Side-chain substitutions in a nanobody against a YCII-related protein

The nanobody covers a largely helical patch, and the edge of a neighboring strand, on a YCII-related domain-containing protein from Actinomycetota. This surface mixes small nonpolar side chains with charged ones and exposed backbone. All structures here are modeled, so every effect on binding is a prediction, not a measurement.

Target sequence: MYAVILDYIRPLDEIDAALADHVTWLDAQYAAGTFLASGRREPRVGGMIIAADVSRDVLDAALAGDPFAVRSLATHTVYEFHPSKWADGVDERLRERMS

Starting nanobody: EVQLVESGGGTVQPGGSLRLSCEVSGTIFRFLISGWDRQAPGKQRELVATIAIGGTTYYADSVKGRFAISRDKDKNTVYLEMNNLKPEDTAVYYCDVRYFRDGGPELEPSWGQGTQVTVSS

Modelled complex:
């Protein structure tokens, strides 16, 4: 399982100009089952993606297609982790993918 | 460490064409995004074009329709075809690749030394 941290390196108006393309790319990754969750960080300095337990090669290729990567708008930092504990009420699909 | 060697720069008249090449060598994991930046004297460095491993491309508005980026996986080489060149395209052009160094967590750039393009009227 992976956590991907995005940090914006360009002004927010440039980020906003690419946001629709970024969302289209996210939708493709959700449809492929590569991503489990994503969202904007608070304060608005970047984002975070929770990725399924895919191979690192699959994750890296997916991230390379991010308009924020392609246009040099954000940095991408990848952390792999192996979940060992779960909160009560965690979505069953999420738990299955974290094996 | 990766090494990037740019070539194909030179002086051309307005409306001319050039093809830049960037040969990538050294011990690397798969590089995922390749591109070209440029810097004119007294100006900030700007992104010109990028190509991702899956084929997605991006072009700055100032070069759309005139420049084409491509990648040859067999030769580990990135190309920038520049057509209908204008005096405003005069700059040092830098190649970059981005990859995860030695399985590390960060998608990091490496840059070449640059090649001069001069469009003289």
């Amino acid at each position: 399982m992976y956590a991907v941290i995005l940090d914006y390196i360009r002004p927010l108006d440039e980020i906003d100009a690419a946001l629709a393309d970024h969302v289209t790319w996210l939708d493709a990754q959700y449809a492929a089952g590569t991503f489990l969750a994503s969202g904007r960080r608070e304060p608005r300095v970047g984002g975070m993606i929770i990725a399924a337990d895919v191979s690192r090669d699959v994750l890296d290729a997916a991230l390379a297609g991010d308009p924020f990567a392609v246009r040099s708008l954000a940095t991408h930092t990848v952390y792999e982790f192996h979940p060992s504990k779960w909160a009560d009420g965690v979505d069953e699909r999420l738990r299955e993918r974290m094996s | 460490e990766v090494q990037l060697v740019e070539s194909g720069g030179g002086t051309v008249q307005p409306g001319g064409s050039l093809r830049l090449s960037c040969e990538v060598s050294g011990t690397i994991f798969r590089f995922l995004i390749s591109g070209w930046d440029r810097q004119a004297p007294g100006k900030q460095r700007e992104l010109v074009a990028t190509i991702a491993i899956g084929g997605t491309t991006y072009y700055a508005d100032s070069v759309k329709g005139r420049f084409a980026i491509s990648r040859d996986k067999d030769k580990n080489t990135v190309y920038l075809e520049m057509n209908n060149l204008k005096p405003e395209d005069t700059a040092v052009y830098y190649c970059d690749v981005r990859y995860f160094r030695d399985g590390g967590p960060e998608l990091e750039p490496s840059w070449g030394q640059g090649t001069q393009v001069t469009v003289s009227s």

Numbering runs sequentially along each chain, without an antibody numbering scheme. Residues belong to the binder unless assigned to the target. Each design is made from, and compared with, the best one so far, called the reference.

1. L32→F enlarges a CDR1 side chain that rests against target D60. Predicted binding to the target is impaired. No reliable binding pose emerges, perhaps because the rigid ring fits poorly against the helix where leucine lay. The starting design remains the reference.

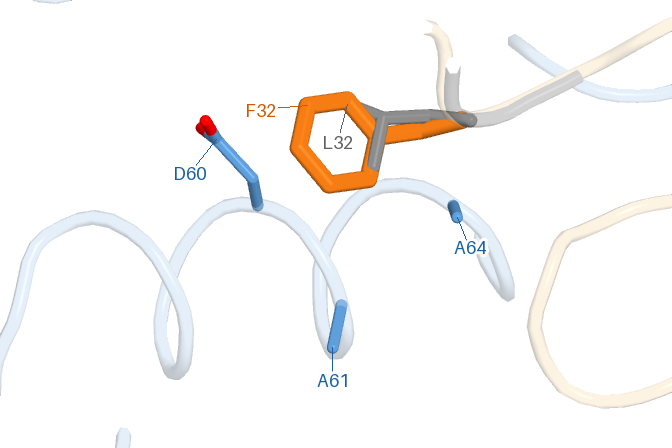
L32→F near target D60, A61 and A64, with the old side chain gray, the new one orange and target residues blue. The close-ups each come from a single predicted structure, whose polar contacts are dashed; the text goes by what most predictions agree on, which may be fewer bonds.

2. R98→A and L107→I both alter CDR3. R98 hydrogen-bonds to target S72 and the backbone of target A69, while L107 pairs its backbone with that of target H76. The predicted verdict is much worse binding, and the pose is uncertain. Alanine cannot make arginine's side-chain bonds, and β-branched isoleucine may disturb the pairing, but their effects cannot be separated.

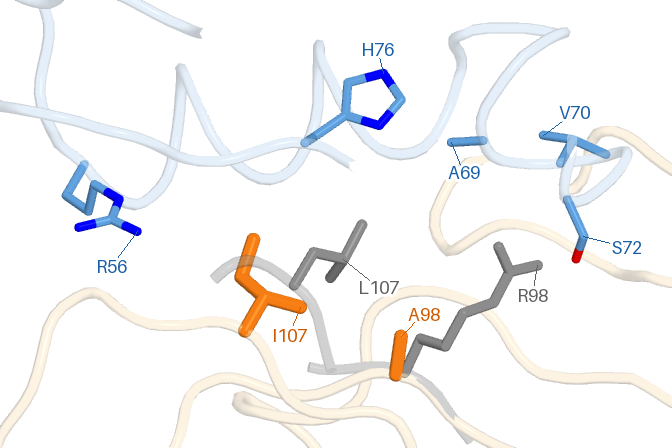
R98→A and L107→I, overlaid on the reference pose, near target A69, S72 and H76.

3. T56→I makes a CDR2 residue that grazes target V70 more hydrophobic. With this change, the nanobody is expected to bind much as before. Isoleucine only brushes target G65, and R30 loses its hydrogen bond to the backbone of target D57. The position seems too peripheral to reward added bulk, and the reference stands.

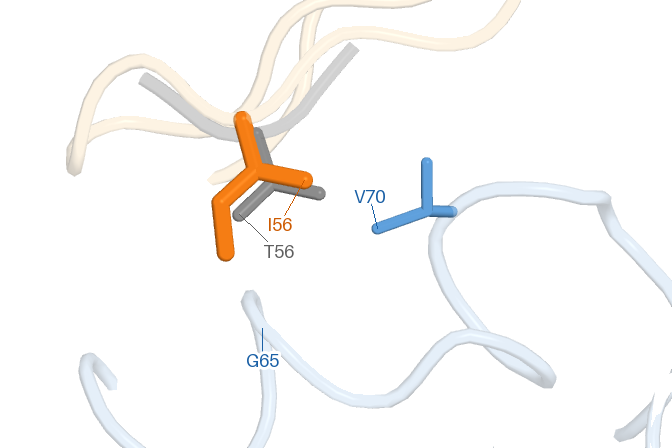
T56→I near target G65 and V70.

4. T57→V and Y58→R change neighbors in CDR2. T57 hardly reaches target V70, whereas Y58 lies against target R71. Modeled binding is severely impaired, with no dependable pose. Replacing an aromatic ring with a positive charge beside a target arginine is a plausible cause, although valine may contribute.

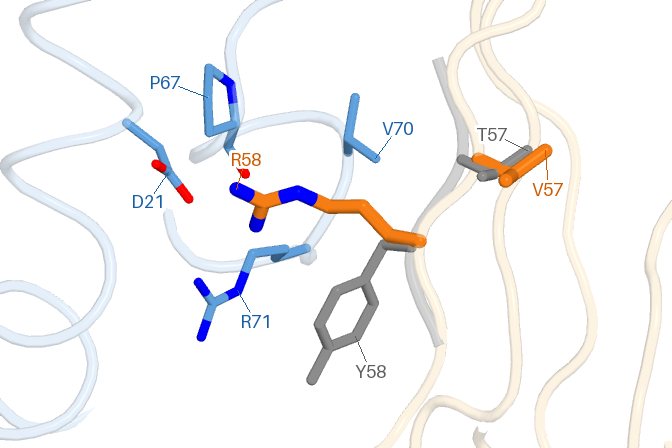
T57→V and Y58→R, overlaid on the reference pose, near target V70 and R71.

5. T50→V removes a CDR2 hydroxyl, and F100→L removes a CDR3 ring. T50 touches target V70 and hydrogen-bonds to its backbone, while F100 contacts target R56, D60 and V78. The computed verdict is far weaker binding, and the nanobody cannot be placed reliably. Valine keeps threonine's shape without its hydrogen-bonding group, and leucine covers less surface, so either could be responsible.

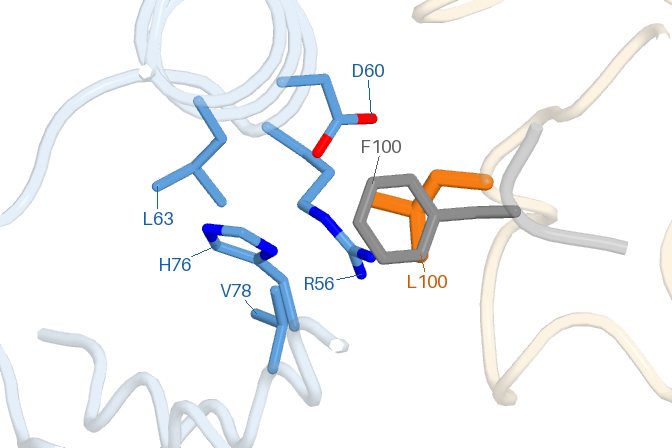
F100→L, overlaid on the reference pose, near target R56, D60 and V78.

6. F100→L and L107→I combine changes at the ring beside target R56, D60 and V78 and the residue paired with target H76. This nanobody is predicted to bind much more loosely, again without a trustworthy pose. Altering both residues may unsettle CDR3 along the target strand, but neither substitution is isolated.

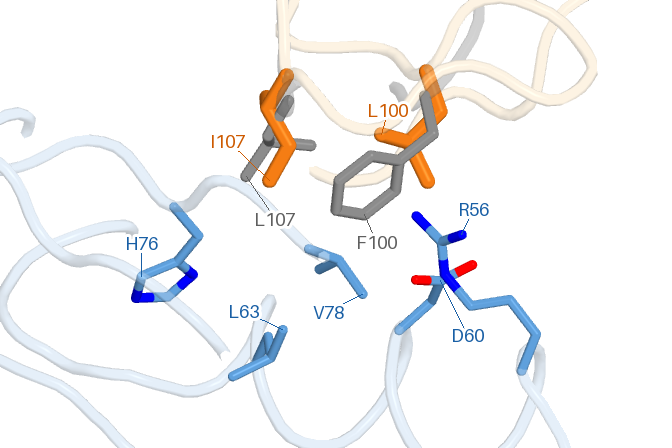
F100→L and L107→I near target D60, H76 and V78.

7. R98→K shortens the side chain bonded to target A69 and S72, and P109→T changes a CDR3 residue with no lasting target contact. Predicted binding is improved. Lysine keeps only the bond to target S72, T109 stays clear of the target, and I33 in CDR1 gains contact with target V70. The loops may settle more favorably, though neither substitution alone can be credited. Both enter the new reference.

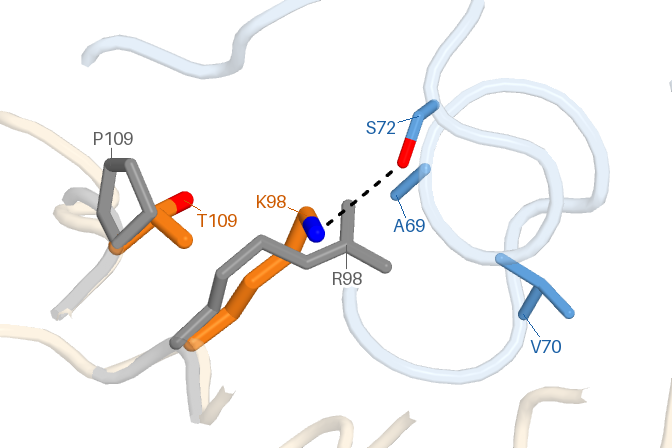
R98→K and P109→T, with target A69, V70 and S72.

8. F31→I replaces a CDR1 ring that makes no lasting contact with the target. The modeled verdict is improved binding. Isoleucine makes no such contact either, so the interface does not explain the gain; an effect on loop shape is possible. I31 joins K98 and T109 in the reference.

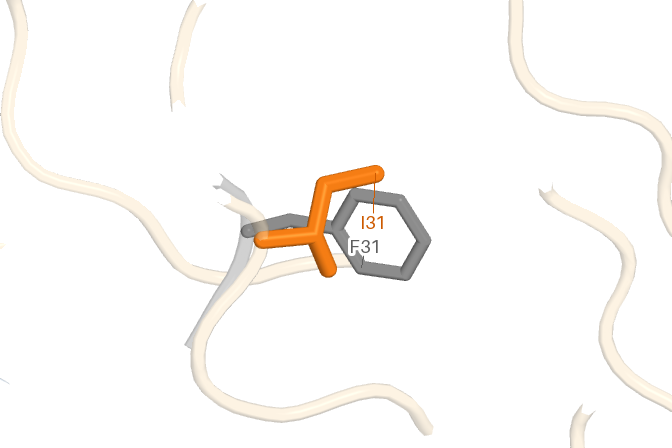
F31→I, with no target residue close enough to draw.

9. L32→F enlarges the side chain against target D60, while A52→G removes a CDR2 methyl group that skims target A64 and V70. With both present, the nanobody is expected to bind far more loosely. Its pose is uncertain. Phenylalanine was unfavorable alone in design 1, and glycine may add unhelpful flexibility.

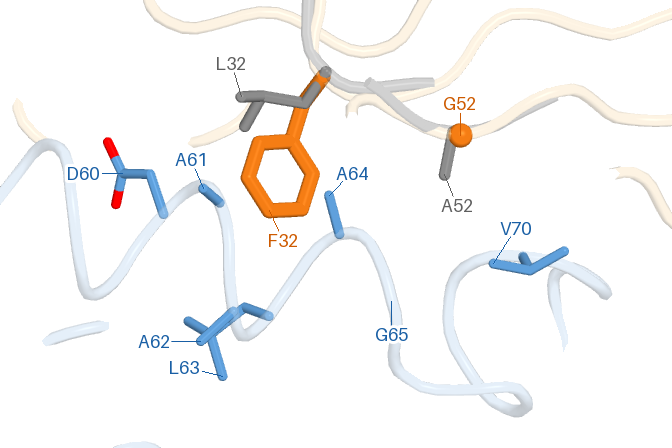
L32→F and A52→G, overlaid on the reference pose, near target D60, A64 and V70.

10. I53→F enlarges a CDR2 residue resting on target A61, and F100→L shrinks one now resting on target D60 and V78. Computed binding is greatly impaired. F53 scarcely meets target A61, and L100 keeps only target D60. I33 and T50 lose their packing against target V70, and L107 loses its backbone bond to target H76. Such scattered losses suggest a shift in the whole nanobody's seating.

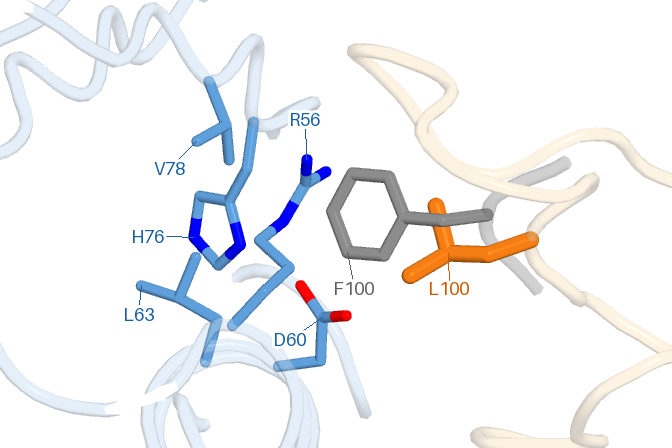
F100→L near target D60, H76 and V78.

11. G104→E and P105→L alter the middle of CDR3, where the G104 backbone bonds to target R56 and the P105 backbone pairs with target V78. The predicted verdict is worse binding. Glutamate only grazes target R56 despite their opposite charges. Leucine keeps the pairing and reaches target Y79, but the I33 contact with target V70 disappears, as do the bonds from K98 to target S72 and L107 to target H76. Replacing glycine and proline together probably reshapes the loop.

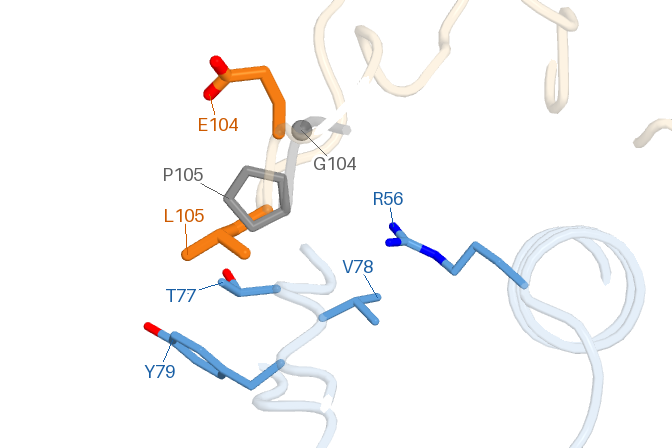
G104→E and P105→L near target R56, V78 and Y79.

12. E106→I removes a charge from a CDR3 residue that lightly touches target H76 and T77. The resulting nanobody is predicted to bind about as before. Isoleucine touches the same residues just as lightly, and the G103 backbone gains a bond to target R56. Side-chain chemistry seems to matter little here, and the reference is kept.

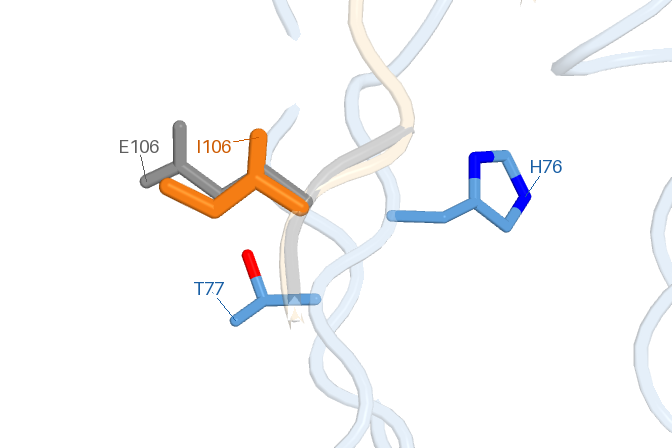
E106→I near target H76 and T77.

13. P105→W places a large ring on the residue paired with the backbone of target V78. Modeled binding is impaired. Tryptophan preserves the pairing and adds packing against target V78 and Y79, so the contacts do not account for the decline. Proline's restraint of the loop may be worth more than extra surface, which would also fit design 11.

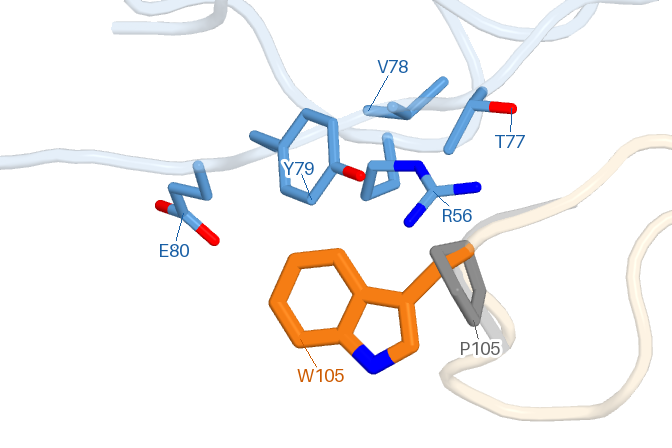
P105→W near target V78 and Y79.

14. K98→R restores the original residue where lysine bonds to target S72. The computed verdict is steady binding. Arginine keeps that bond and regains the backbone of target A69; G103 bonds to target R56, while I33 loses target V70. Either long, basic side chain appears suitable, so lysine alone may not explain design 7. The reference retains K98.

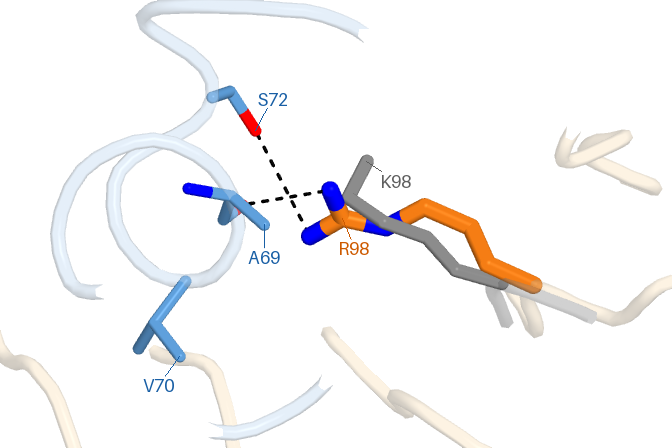
K98→R near target A69, V70 and S72.

15. F100→I exchanges the ring against target D60 and V78 for a branched aliphatic group. With isoleucine there, the nanobody is expected to bind roughly as before. I100 keeps only target D60, and I33, K98 and L107 lose their links to target V70, S72 and H76, respectively. A ring is apparently dispensable, and these same losses may not explain design 11 after all. F100 stays in the reference.

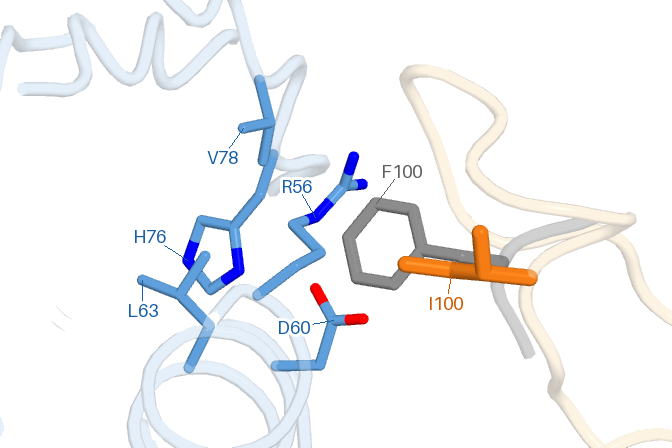
F100→I near target D60, H76 and V78.

16. G104→Q adds a neutral polar side chain where the backbone bonds to target R56. Predicted binding is essentially preserved. Glutamine makes no lasting target contact, while P105 now reaches target Y79. Glycine thus seems replaceable, pointing to P105→L or glutamate's charge in design 11. The reference is unchanged.

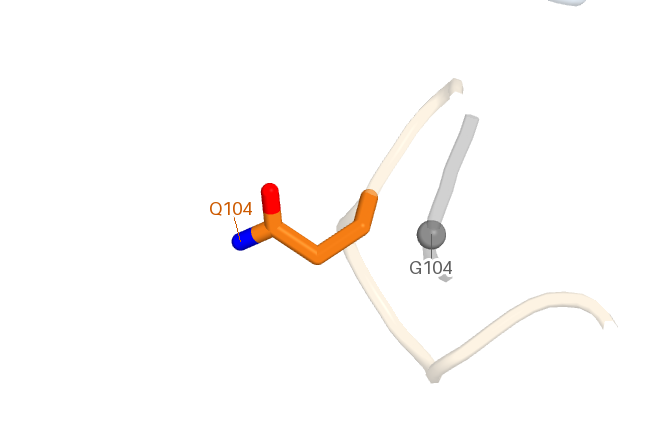
G104→Q, with no target residue close enough to draw.

17. A52→K lengthens a residue that skims target A64 and V70, and Y58→N removes the ring against target R71. The modeled verdict is much worse binding, with no credible pose. Lysine may crowd a nonpolar spot, and asparagine offers little surface to the target arginine. The result echoes design 4, though neither changes Y58 alone.

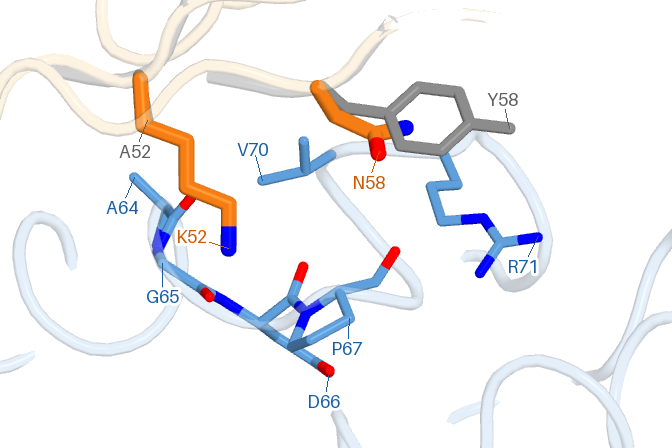
A52→K and Y58→N, overlaid on the reference pose, near target A64, V70 and R71.

The best overall is design 8, carrying F31→I, R98→K and P109→T. Its interface is modeled with confidence, and it is predicted to bind far better than the starting nanobody.

Final nanobody: EVQLVESGGGTVQPGGSLRLSCEVSGTIFRILISGWDRQAPGKQRELVATIAIGGTTYYADSVKGRFAISRDKDKNTVYLEMNNLKPEDTAVYYCDVKYFRDGGPELETSWGQGTQVTVSS

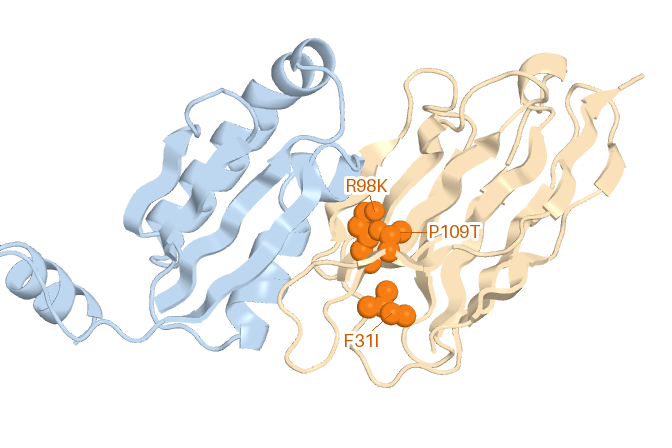
The final complex, with the target pale blue, the binder pale orange and side chains that differ from the start as orange spheres.

On this target, the predictions favor modest hydrophobic side chains against the helical surface: L32 on target D60, I33 on target A64, A69 and V70, and I53 on target A61. R30 contacts target D57, and framework L47 joins Y58 against target R71. The hydroxyl of T50, bonded to the backbone of target V70, and the ring of Y58 look worth keeping, though both were changed only in pairs.

In CDR3, the models favor lysine or arginine at 98 for target S72, phenylalanine or isoleucine at 100 against target D60, and backbone pairing of P105 and L107 with target V78 and H76. Positions 56, 104 and 106 tolerate some change, while I31 and T109 accompany predicted gains without lasting target contact. The predictions argue against phenylalanine at 32 and tryptophan at 105 and, less decisively, against leucine at 100, isoleucine at 107 and replacing A52.